Scientist: The target is an MmcB family DNA repair protein from Pseudomonadota: MPSELHDELSTLGAAWLKRNGFTVVATDLTALGCRERADVIGFRSQCSAAIESKVSRADFLADRKKPHRAVGGIGLYRFYICPAGLIGADELPARWGLLYVDGKRVTEVARPRGNTWPGPKGNVAGWAEWQHETDQDAERNVLFSISRRLSLGQPITK

The starting minibinder is: MTDEEWLEYIKGISEEEIEEVLERGRKFAKNPDAYSKEELEEILKDLFKINDKLAVLLKNAPDDEELEEFLDKNVVREDEASELIFLIKEKLK

Computed backbone of the complex, before any changes:
Amino acid sequence: MPSELHDELSTLGAAWLKRNGFTVVATDLTALGCRERADVIGFRSQCSAAIESKVSRADFLADRKKPHRAVGGIGLYRFYICPAGLIGADELPARWGLLYVDGKRVTEVARPRGNTWPGPKGNVAGWAEWQHETDQDAERNVLFSISRRLSLGQPITK
Amino acid sequence: MTDEEWLEYIKGISEEEIEEVLERGRKFAKNPDAYSKEELEEILKDLFKINDKLAVLLKNAPDDEELEEFLDKNVVREDEASELIFLIKEKLK
């Protein structure tokens, strides 16, 4: 059951992606008919980014223990978003970024330096170590679901 | 950056410059083989300049409903500049 806090974190994460140049941002992928799971997914022309909203340490610790999370799935770049202090930067899985929420303020705790957001072929210094291996069929399915909803004049965010 | 600093920052951004540079990039994209290395390097330099300005504008924007349309416009511009940078770099390889 999603909490009001979980939904608020996802909304703030979506706004954060938009401010970072992601022109297409969607939330609530289940309502879009997607089989893929991310609380927020955004797309730039060259890349994608996914955000996972965490409201409890138990859920974060369970998620961190999954051995196959680093390969496949959606989002070339991936971030946790959580209440300030819930997750420490030193406990992040490899290649994951971290956003803190305090009130309505989003703080970038761990992310790549700069503003380039390259795709997997962009080869920009300091960005490759943040990139995940994506399931391109899964990302195509997400993009189609978003495109279908937009084609029908329906919202893609809550 | 404070909201006041952001407002002052955006006053220094030329809409005409941004659109001129994007249009030069678009013209390259439509006919990539028509450009010399020197011409591409000049367009690339200018694209980096406007892309950085747009990224700073977007990242530091106040949370204000009245800015939504302005920010939406500039998100598209920043993403396009980034795409054009990639395309030119690929051509220069």
């Amino acid at each position: 059951m999603p909490s009001e806090l979980h939904d608020e974190l996802s909304t703030l994460g979506a706004a954060w992606l938009k401010r970072n140049g992601f022109t297409v941002v969607a939330t609530d992928l289940t309502a879009l008919g997607c089989r893929e799971r991310a609380d927020v997914i955004g797309f730039r022309s060259q890349c994608s980014a996914a955000i996972e909203s965490k409201v409890s340490r138990a859920d974060f610790l369970a998620d961190r223990k999954k051995p196959h999370r680093a390969v496949g799935g959606i989002g070339l770049y991936r971030f946790y978003i959580c209440p300030a202090g819930l997750i420490g930067a030193d406990e992040l899985p490899a290649r994951w970024g971290l956003l803190y929420v305090d009130g309505k303020r989003v703080t970038e705790v761990a992310r790549p330096r700069g503003n380039t957001w390259p795709g997997p072929k962009g080869n920009v210094a300091g960005w490759a170590e943040w990139q995940h291996e994506t399931d391109q069929d899964a990302e195509r399915n997400v993009l189609f679901s978003i495109s279908r909803r937009l084609s029908l004049g329906q919202p893609i965010t809550k | 950056m404070t909201d006041e600093e952001w407002l002052e920052y955006i006053k220094g951004i030329s809409e005409e410059e941004i659109e001129e540079v994007l249009e030069r990039g678009r013209k390259f994209a439509k006919n990539p083989d028509a450009y010399s290395k020197e011409e591409l390097e000049e367009i690339l330099k200018d694209l980096f300049k406007i892309n950085d300005k747009l990224a700073v504008l977007l990242k530091n924007a106040p949370d204000d409903e009245e800015l939504e349309e302005f920010l939406d416009k500039n998100v598209v511009r920043e993403d396009e500049a980034s795409e054009l940078i990639f395309l030119i770099k690929e051509k220069l390889k």

All structures and binding effects here come from computation rather than measurement.

Does Glu78Arg/Phe86Tyr make this a better or a worse binder?

Colleague: A far worse one, by prediction. In the binder's fourth helix, Glu78 forms a salt bridge with target Arg44, and Phe86 rests against target Gln46 and Gly122. The mutant cannot be placed reliably on the target. Arg78 may repel Arg44, but the two changes aren't separated here.

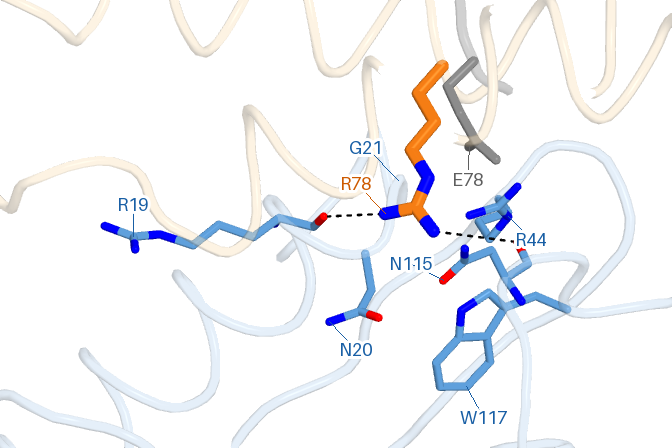
Glu78Arg near target Arg44 and Asn115, with the old side chain gray, the new one orange and target residues blue. Only one of the repeated predictions is pictured each time, with dashes for its possible hydrogen bonds; only those that persist from model to model count as bonds in the text.

Scientist: Should Ala61Gln go into affinity maturation?

Colleague: No; it is predicted to undermine binding severely. Binder Ala61, in a loop, hydrogen-bonds to target Arg19 through its backbone. Glutamine could offer the same bond, so that contact doesn't explain why the mutant lacks a dependable bound structure.

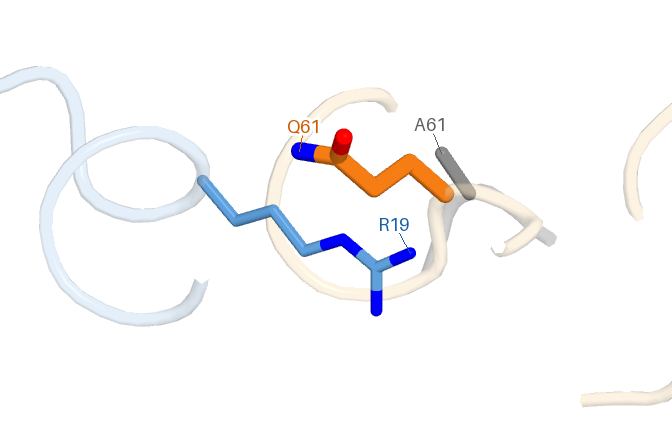
Ala61Gln beside target Arg19, overlaid on the reference pose.

Scientist: True or false: Asp52Lys/Leu58Tyr/Glu90Arg changes binding very little.

Colleague: False; computed binding deteriorates sharply, and the bound position becomes uncertain. In the reference, Leu58 on the third helix lies against target Arg19, while binder Asp52 and Glu90 only graze target Asn115 and Lys121, respectively. Tyrosine may crowd Arg19, and added positive charge may suit this basic surface poorly.

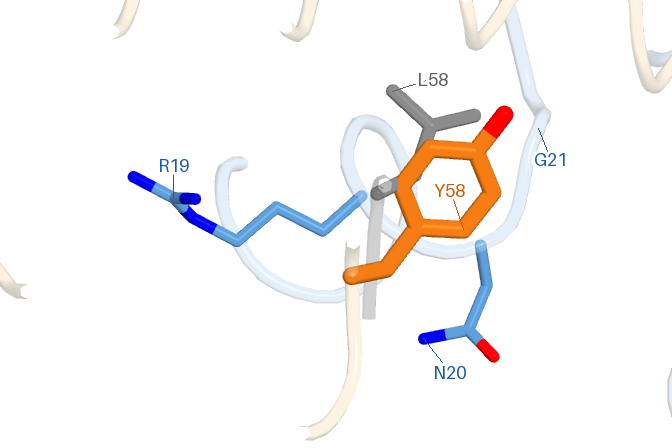
Leu58Tyr near target Arg19, Asn20 and Gly21.

Scientist: Verdict on Leu58Glu/Asp79Arg/Glu83Gln?

Colleague: Strongly detrimental in the prediction, with no trustworthy complex. Besides Leu58, this replaces binder Glu83, which touches target Ser45, and binder Asp79, which nestles against target Thr23, Arg44 and Ser45 and hydrogen-bonds to that serine's backbone and side chain. A long, positive arginine probably cannot reproduce that fit, though any of the changes could contribute.

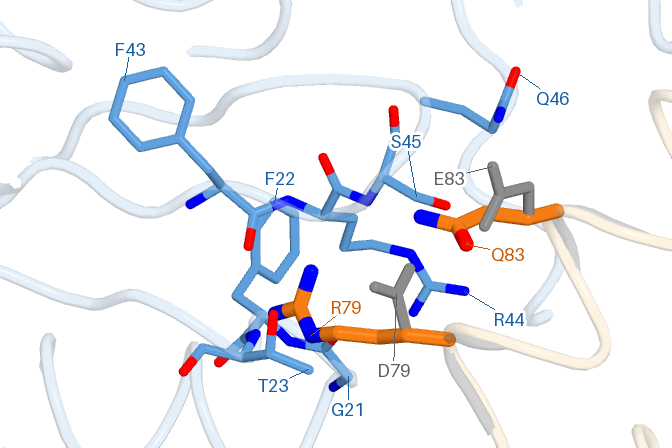
Asp79Arg/Glu83Gln overlaid on the reference pose near target Thr23, Arg44 and Ser45.

Scientist: Give me a call on Leu58Gly/Lys59Ile/Glu90Leu: keep, cut, or indifferent?

Colleague: Cut; modelled binding worsens greatly, and no clear binding mode emerges. Glycine removes the side chain that meets target Arg19, and isoleucine cannot make binder Lys59's salt bridge to target Glu108. Either loss plausibly matters more than Glu90's marginal contact.

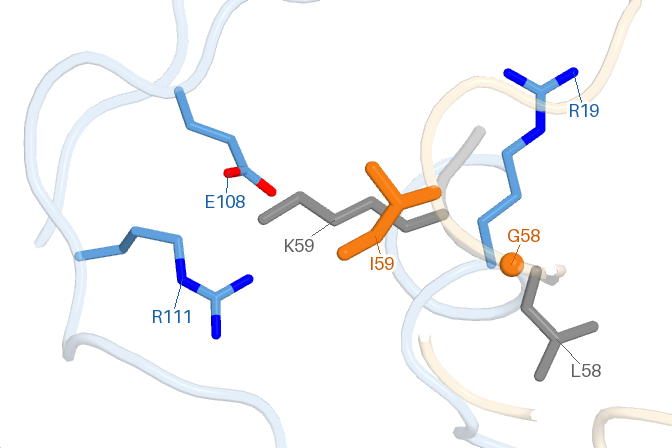
Leu58Gly/Lys59Ile superimposed on the reference pose, with target Arg19, Glu108 and Arg111.

Scientist: Is the binder better or worse with Ala55Gly/Glu78Arg?

Colleague: It is expected to be much worse, and its placement is unresolved. Binder Ala55, on the third helix, loses the methyl group that touches target Asn115, while arginine again replaces the acidic partner of target Arg44.

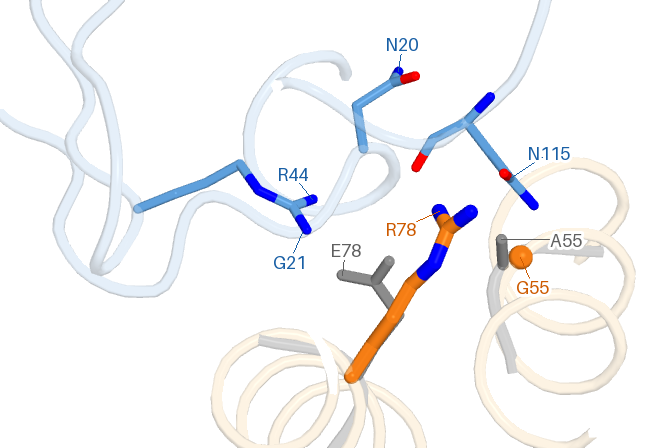
Ala55Gly/Glu78Arg overlaid on the reference pose near target Arg44 and Asn115.

Scientist: Should Glu19Asn/Ala55Ser/Phe86Tyr go forward?

Colleague: Optional; predicted binding is about the same, so the starting design remains the reference. Binder position 19 makes no lasting contact either way. Ser55 stays against target Asn115 and adds a hydrogen bond to it, while Tyr86 keeps the ring's contacts with target Gln46 and Gly122. That tolerance suggests Glu78Arg is the main problem in the first mutant.

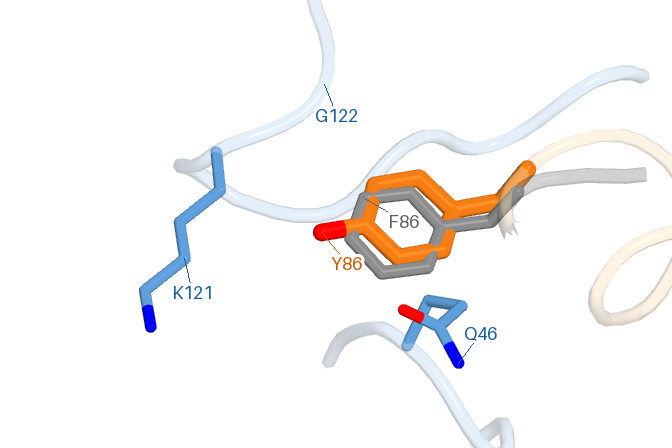
Phe86Tyr beside target Gln46, Lys121 and Gly122.

Scientist: True or false: Asp52Gly/Leu58Tyr/Glu83Asp makes little difference.

Colleague: False; predicted binding falls steeply, without a reliable complex to inspect. Tyrosine again replaces the leucine facing target Arg19. Glycine may also destabilize the binder's third helix, and the shorter Asp83 may fall short of target Ser45, so the blame can't be assigned.

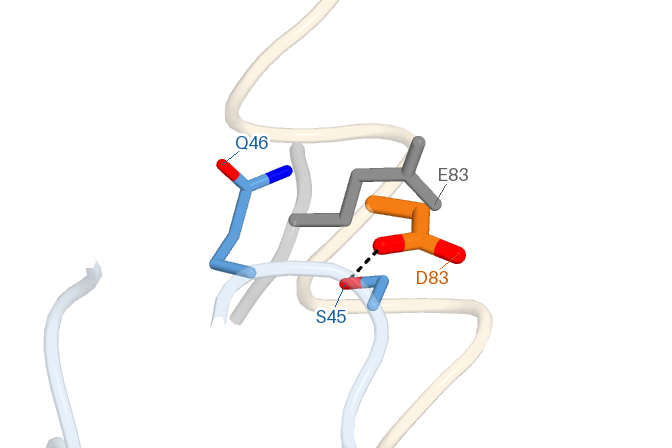
Glu83Asp beside target Ser45 and Gln46.

Scientist: Verdict on Ala55Gly alone?

Colleague: Detrimental; predicted binding deteriorates, though less than when Glu78Arg accompanies it. The bound arrangement is uncertain, but glycine has no side chain to set against target Asn115, and its flexibility may also loosen the helix.

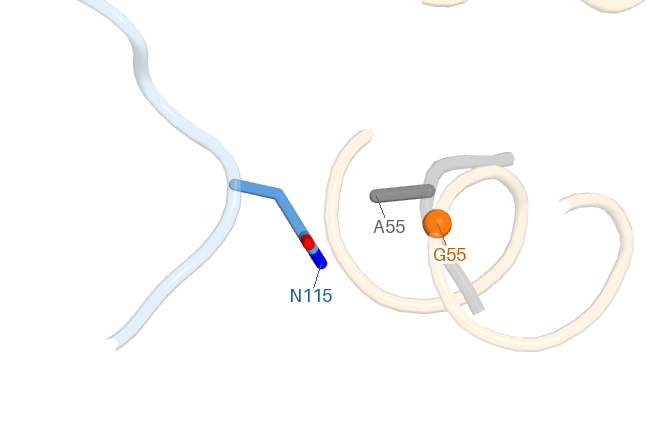
Ala55Gly beside target Asn115.

Scientist: Keep or cut Lys59Gln/Glu68Asp/Asp72Ala?

Colleague: Cut; computed binding is far worse, and the mutant has no settled placement. It removes the binder's charges from two salt bridges, Lys59 with target Glu108 and Asp72, on the fourth helix, with target Lys18. Binder Glu68 has no persistent contact in the reference, so those bridges are the likelier cause.

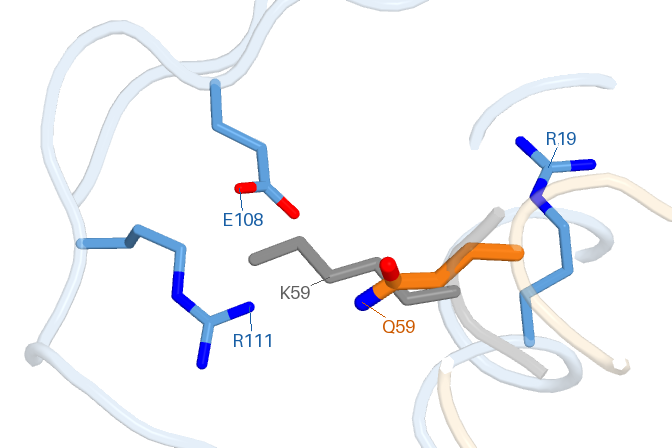
Lys59Gln near target Arg19, Glu108 and Arg111.

Scientist: Does Glu78Asp give a better or a worse binder?

Colleague: A far better one, by prediction, and it becomes the reference. Binder Asp78 keeps the salt bridge to target Arg44 and adds a hydrogen bond to target Asn115. Being one carbon shorter apparently puts the carboxylate where it can serve both partners.

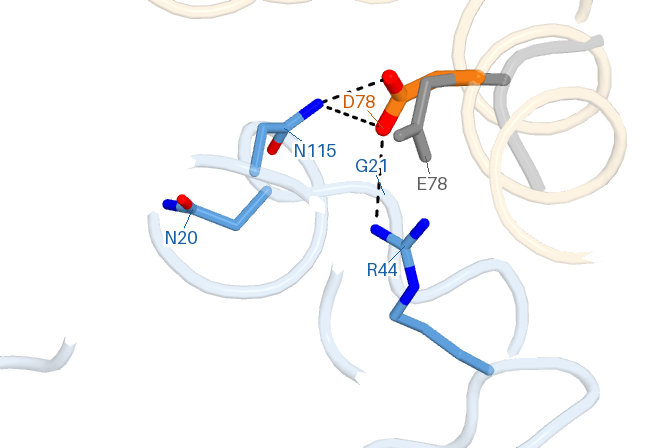
Glu78Asp with target Gly21, Arg44 and Asn115.

Scientist: Should Ala61Pro/Glu80Leu be added?

Colleague: No; it is expected to weaken binding greatly. The backbone hydrogen bond from binder position 61 to target Arg19 gives way to a glancing touch, perhaps because proline constrains the loop. Binder position 80 has no steady contact before or after, and a new contact between binder Asn51 and target Asn115 evidently doesn't compensate.

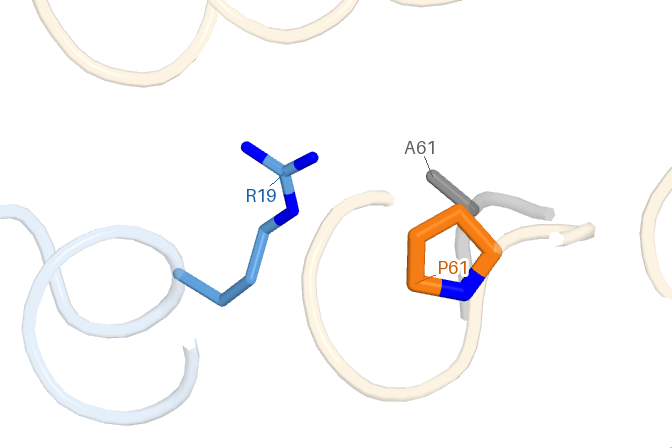
Ala61Pro beside target Arg19.

Scientist: True or false: Val75Thr/Ser82Asp leaves binding much as it is.

Colleague: False; modelled binding deteriorates badly. On the fourth helix, Thr75 retains valine's contacts with target Lys18, Gly21 and Thr23 and adds a hydrogen bond to Lys18's backbone. Binder Asp82 trades serine's hydrogen bonds, to target Arg44 and the backbone of Asn115, for a salt bridge with Arg44. Meanwhile binder Asp79 loses its own bridge to that arginine, so the acids may be competing, although threonine could also share the blame.

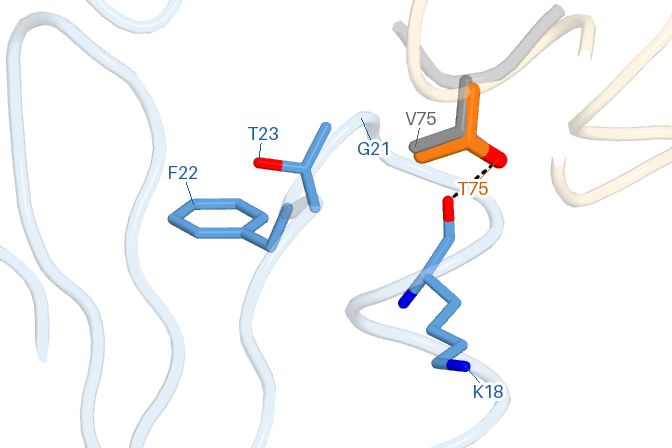
Val75Thr near target Lys18, Gly21 and Thr23.

Scientist: Verdict on Lys59Tyr?

Colleague: Highly detrimental to predicted binding, leaving the complex ill defined. Tyrosine cannot supply the positive charge that pairs with target Glu108. This single change shows that the position matters, and the isoleucine and glutamine mutants are consistent with a need for that salt bridge.

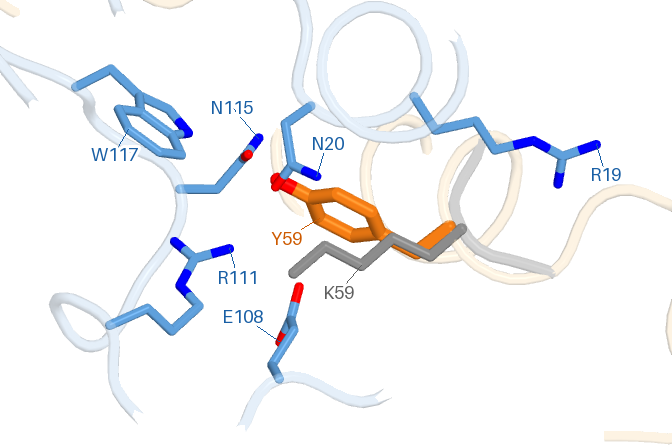
Lys59Tyr overlaid on the reference pose near target Arg19, Glu108 and Arg111.

Scientist: Your call on Phe86Arg: keep, cut, or indifferent?

Colleague: Cut; computed binding worsens sharply, with no convincing placement. A flexible, charged side chain replaces the ring lying against target Gln46 and Gly122. It may fit less snugly, and nearby target Lys121 may repel it.

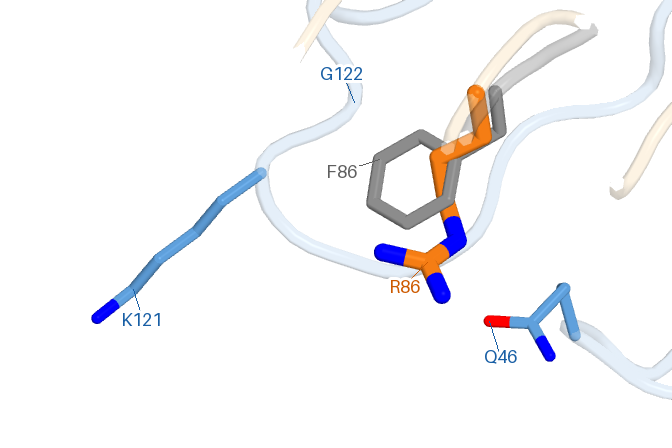
Phe86Arg near target Gln46, Lys121 and Gly122.

Scientist: Is the binder better or worse with Asp78Ala/Asp79Thr?

Colleague: Far worse in the prediction, and how it would sit is unclear. Both binder aspartates form salt bridges with target Arg44 in the reference, with Asp78 also bonding to target Asn115 and Asp79 to target Ser45. Removing both carboxylates probably dismantles that network.

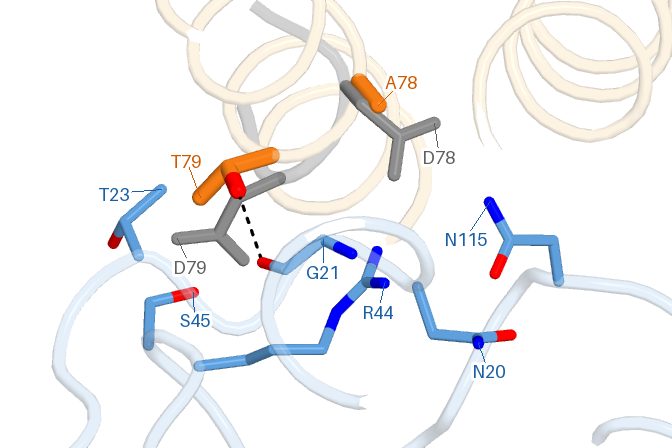
Asp78Ala/Asp79Thr near target Arg44, Ser45 and Asn115.

Scientist: Should Ala61Gln/Asp63His go into affinity maturation?

Colleague: Yes; it is predicted to boost binding greatly, and it joins Asp78 in the reference. Binder Gln61 keeps the backbone bond to target Arg19, while His63, in the same loop, lies against that arginine, which aspartate only brushed. Binder Glu68 gains a salt bridge to target Lys18, binder Leu71 meets the same lysine, and binder Lys59 no longer sits close to the positive target Arg111. Since Ala61Gln alone harms the starting design, histidine may be responsible, but it isn't tested alone and position 78 now differs too.

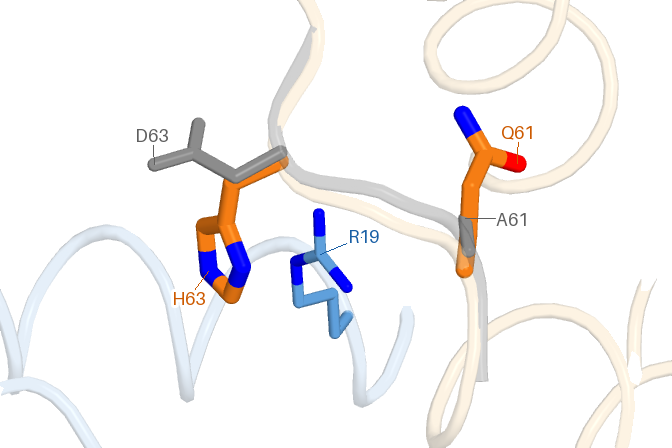
Ala61Gln/Asp63His beside target Arg19.

Scientist: True or false: Asp78His/Glu80Leu/Phe86Leu changes binding very little.

Colleague: False; predicted binding improves, making this the reference. Binder His78 gives up the salt bridge to target Arg44 and the hydrogen bond to Asn115, but keeps its backbone bond to Arg44 and rests against target Gly21 and Asn115. A snug fit there may therefore substitute for negative charge. Binder Leu86 still meets target Gln46 and touches Pro118 instead of Gly122, while Leu80 makes no lasting contact.

Elsewhere, binder Asp52 gains a hydrogen bond to target Asn115, and binder Pro62 a backbone bond to target Arg19. Binder Glu68's bridge to Lys18 and Ser82's bond to the backbone of target Thr116 disappear. No single change can take the credit.

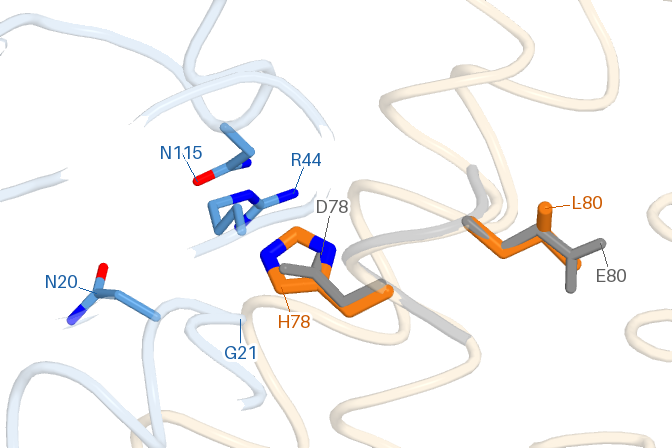
Asp78His/Glu80Leu with target Gly21, Arg44 and Asn115.

Scientist: Which design is best overall?

Colleague: That one, which carries Ala61Gln/Asp63His/Glu78His/Glu80Leu/Phe86Leu relative to the start. It is predicted to bind far better, with a confidently modelled interface.

Its sequence is: MTDEEWLEYIKGISEEEIEEVLERGRKFAKNPDAYSKEELEEILKDLFKINDKLAVLLKNQPHDEELEEFLDKNVVRHDLASELILLIKEKLK

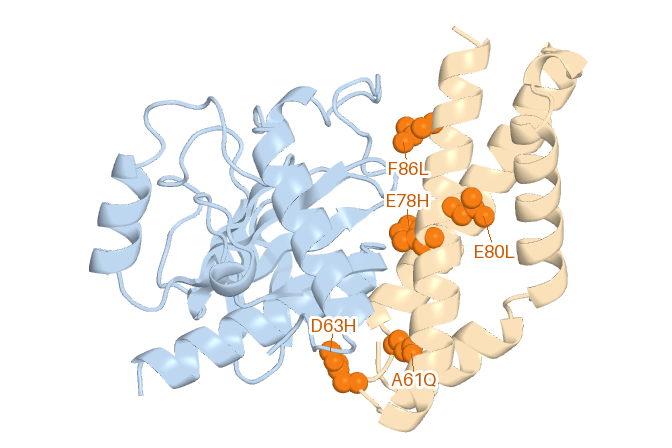
The final complex, with the target pale blue, the binder pale orange and side chains that differ from the start as orange spheres.

Scientist: So what does this target want from a binder?

Colleague: The predictions favor a polar network around target Arg44 and Ser45, supplied by binder Asp79, Ser82 and Glu83. At binder position 78, they favor aspartate or histidine, both of which also reach target Asn115. Complementary charges flank this center, with binder Lys59 facing target Glu108 and binder Asp72 facing target Lys18.

They also favor close packing. Target Arg19 meets binder Leu58 and His63 and takes backbone bonds from loop positions 61 and 62, while target Lys18 meets binder Leu71 and Val75. Binder position 55 suits a small alanine or serine, and position 86 an uncharged leucine or aromatic ring.

The predictions argue against glycine at 55, replacing Lys59, and arginine at 86. With less certainty, because the changes come in combinations, they also discourage arginine at 78 or 79, replacing Leu58, proline at 61, and crowding target Arg44 with another acid at 82.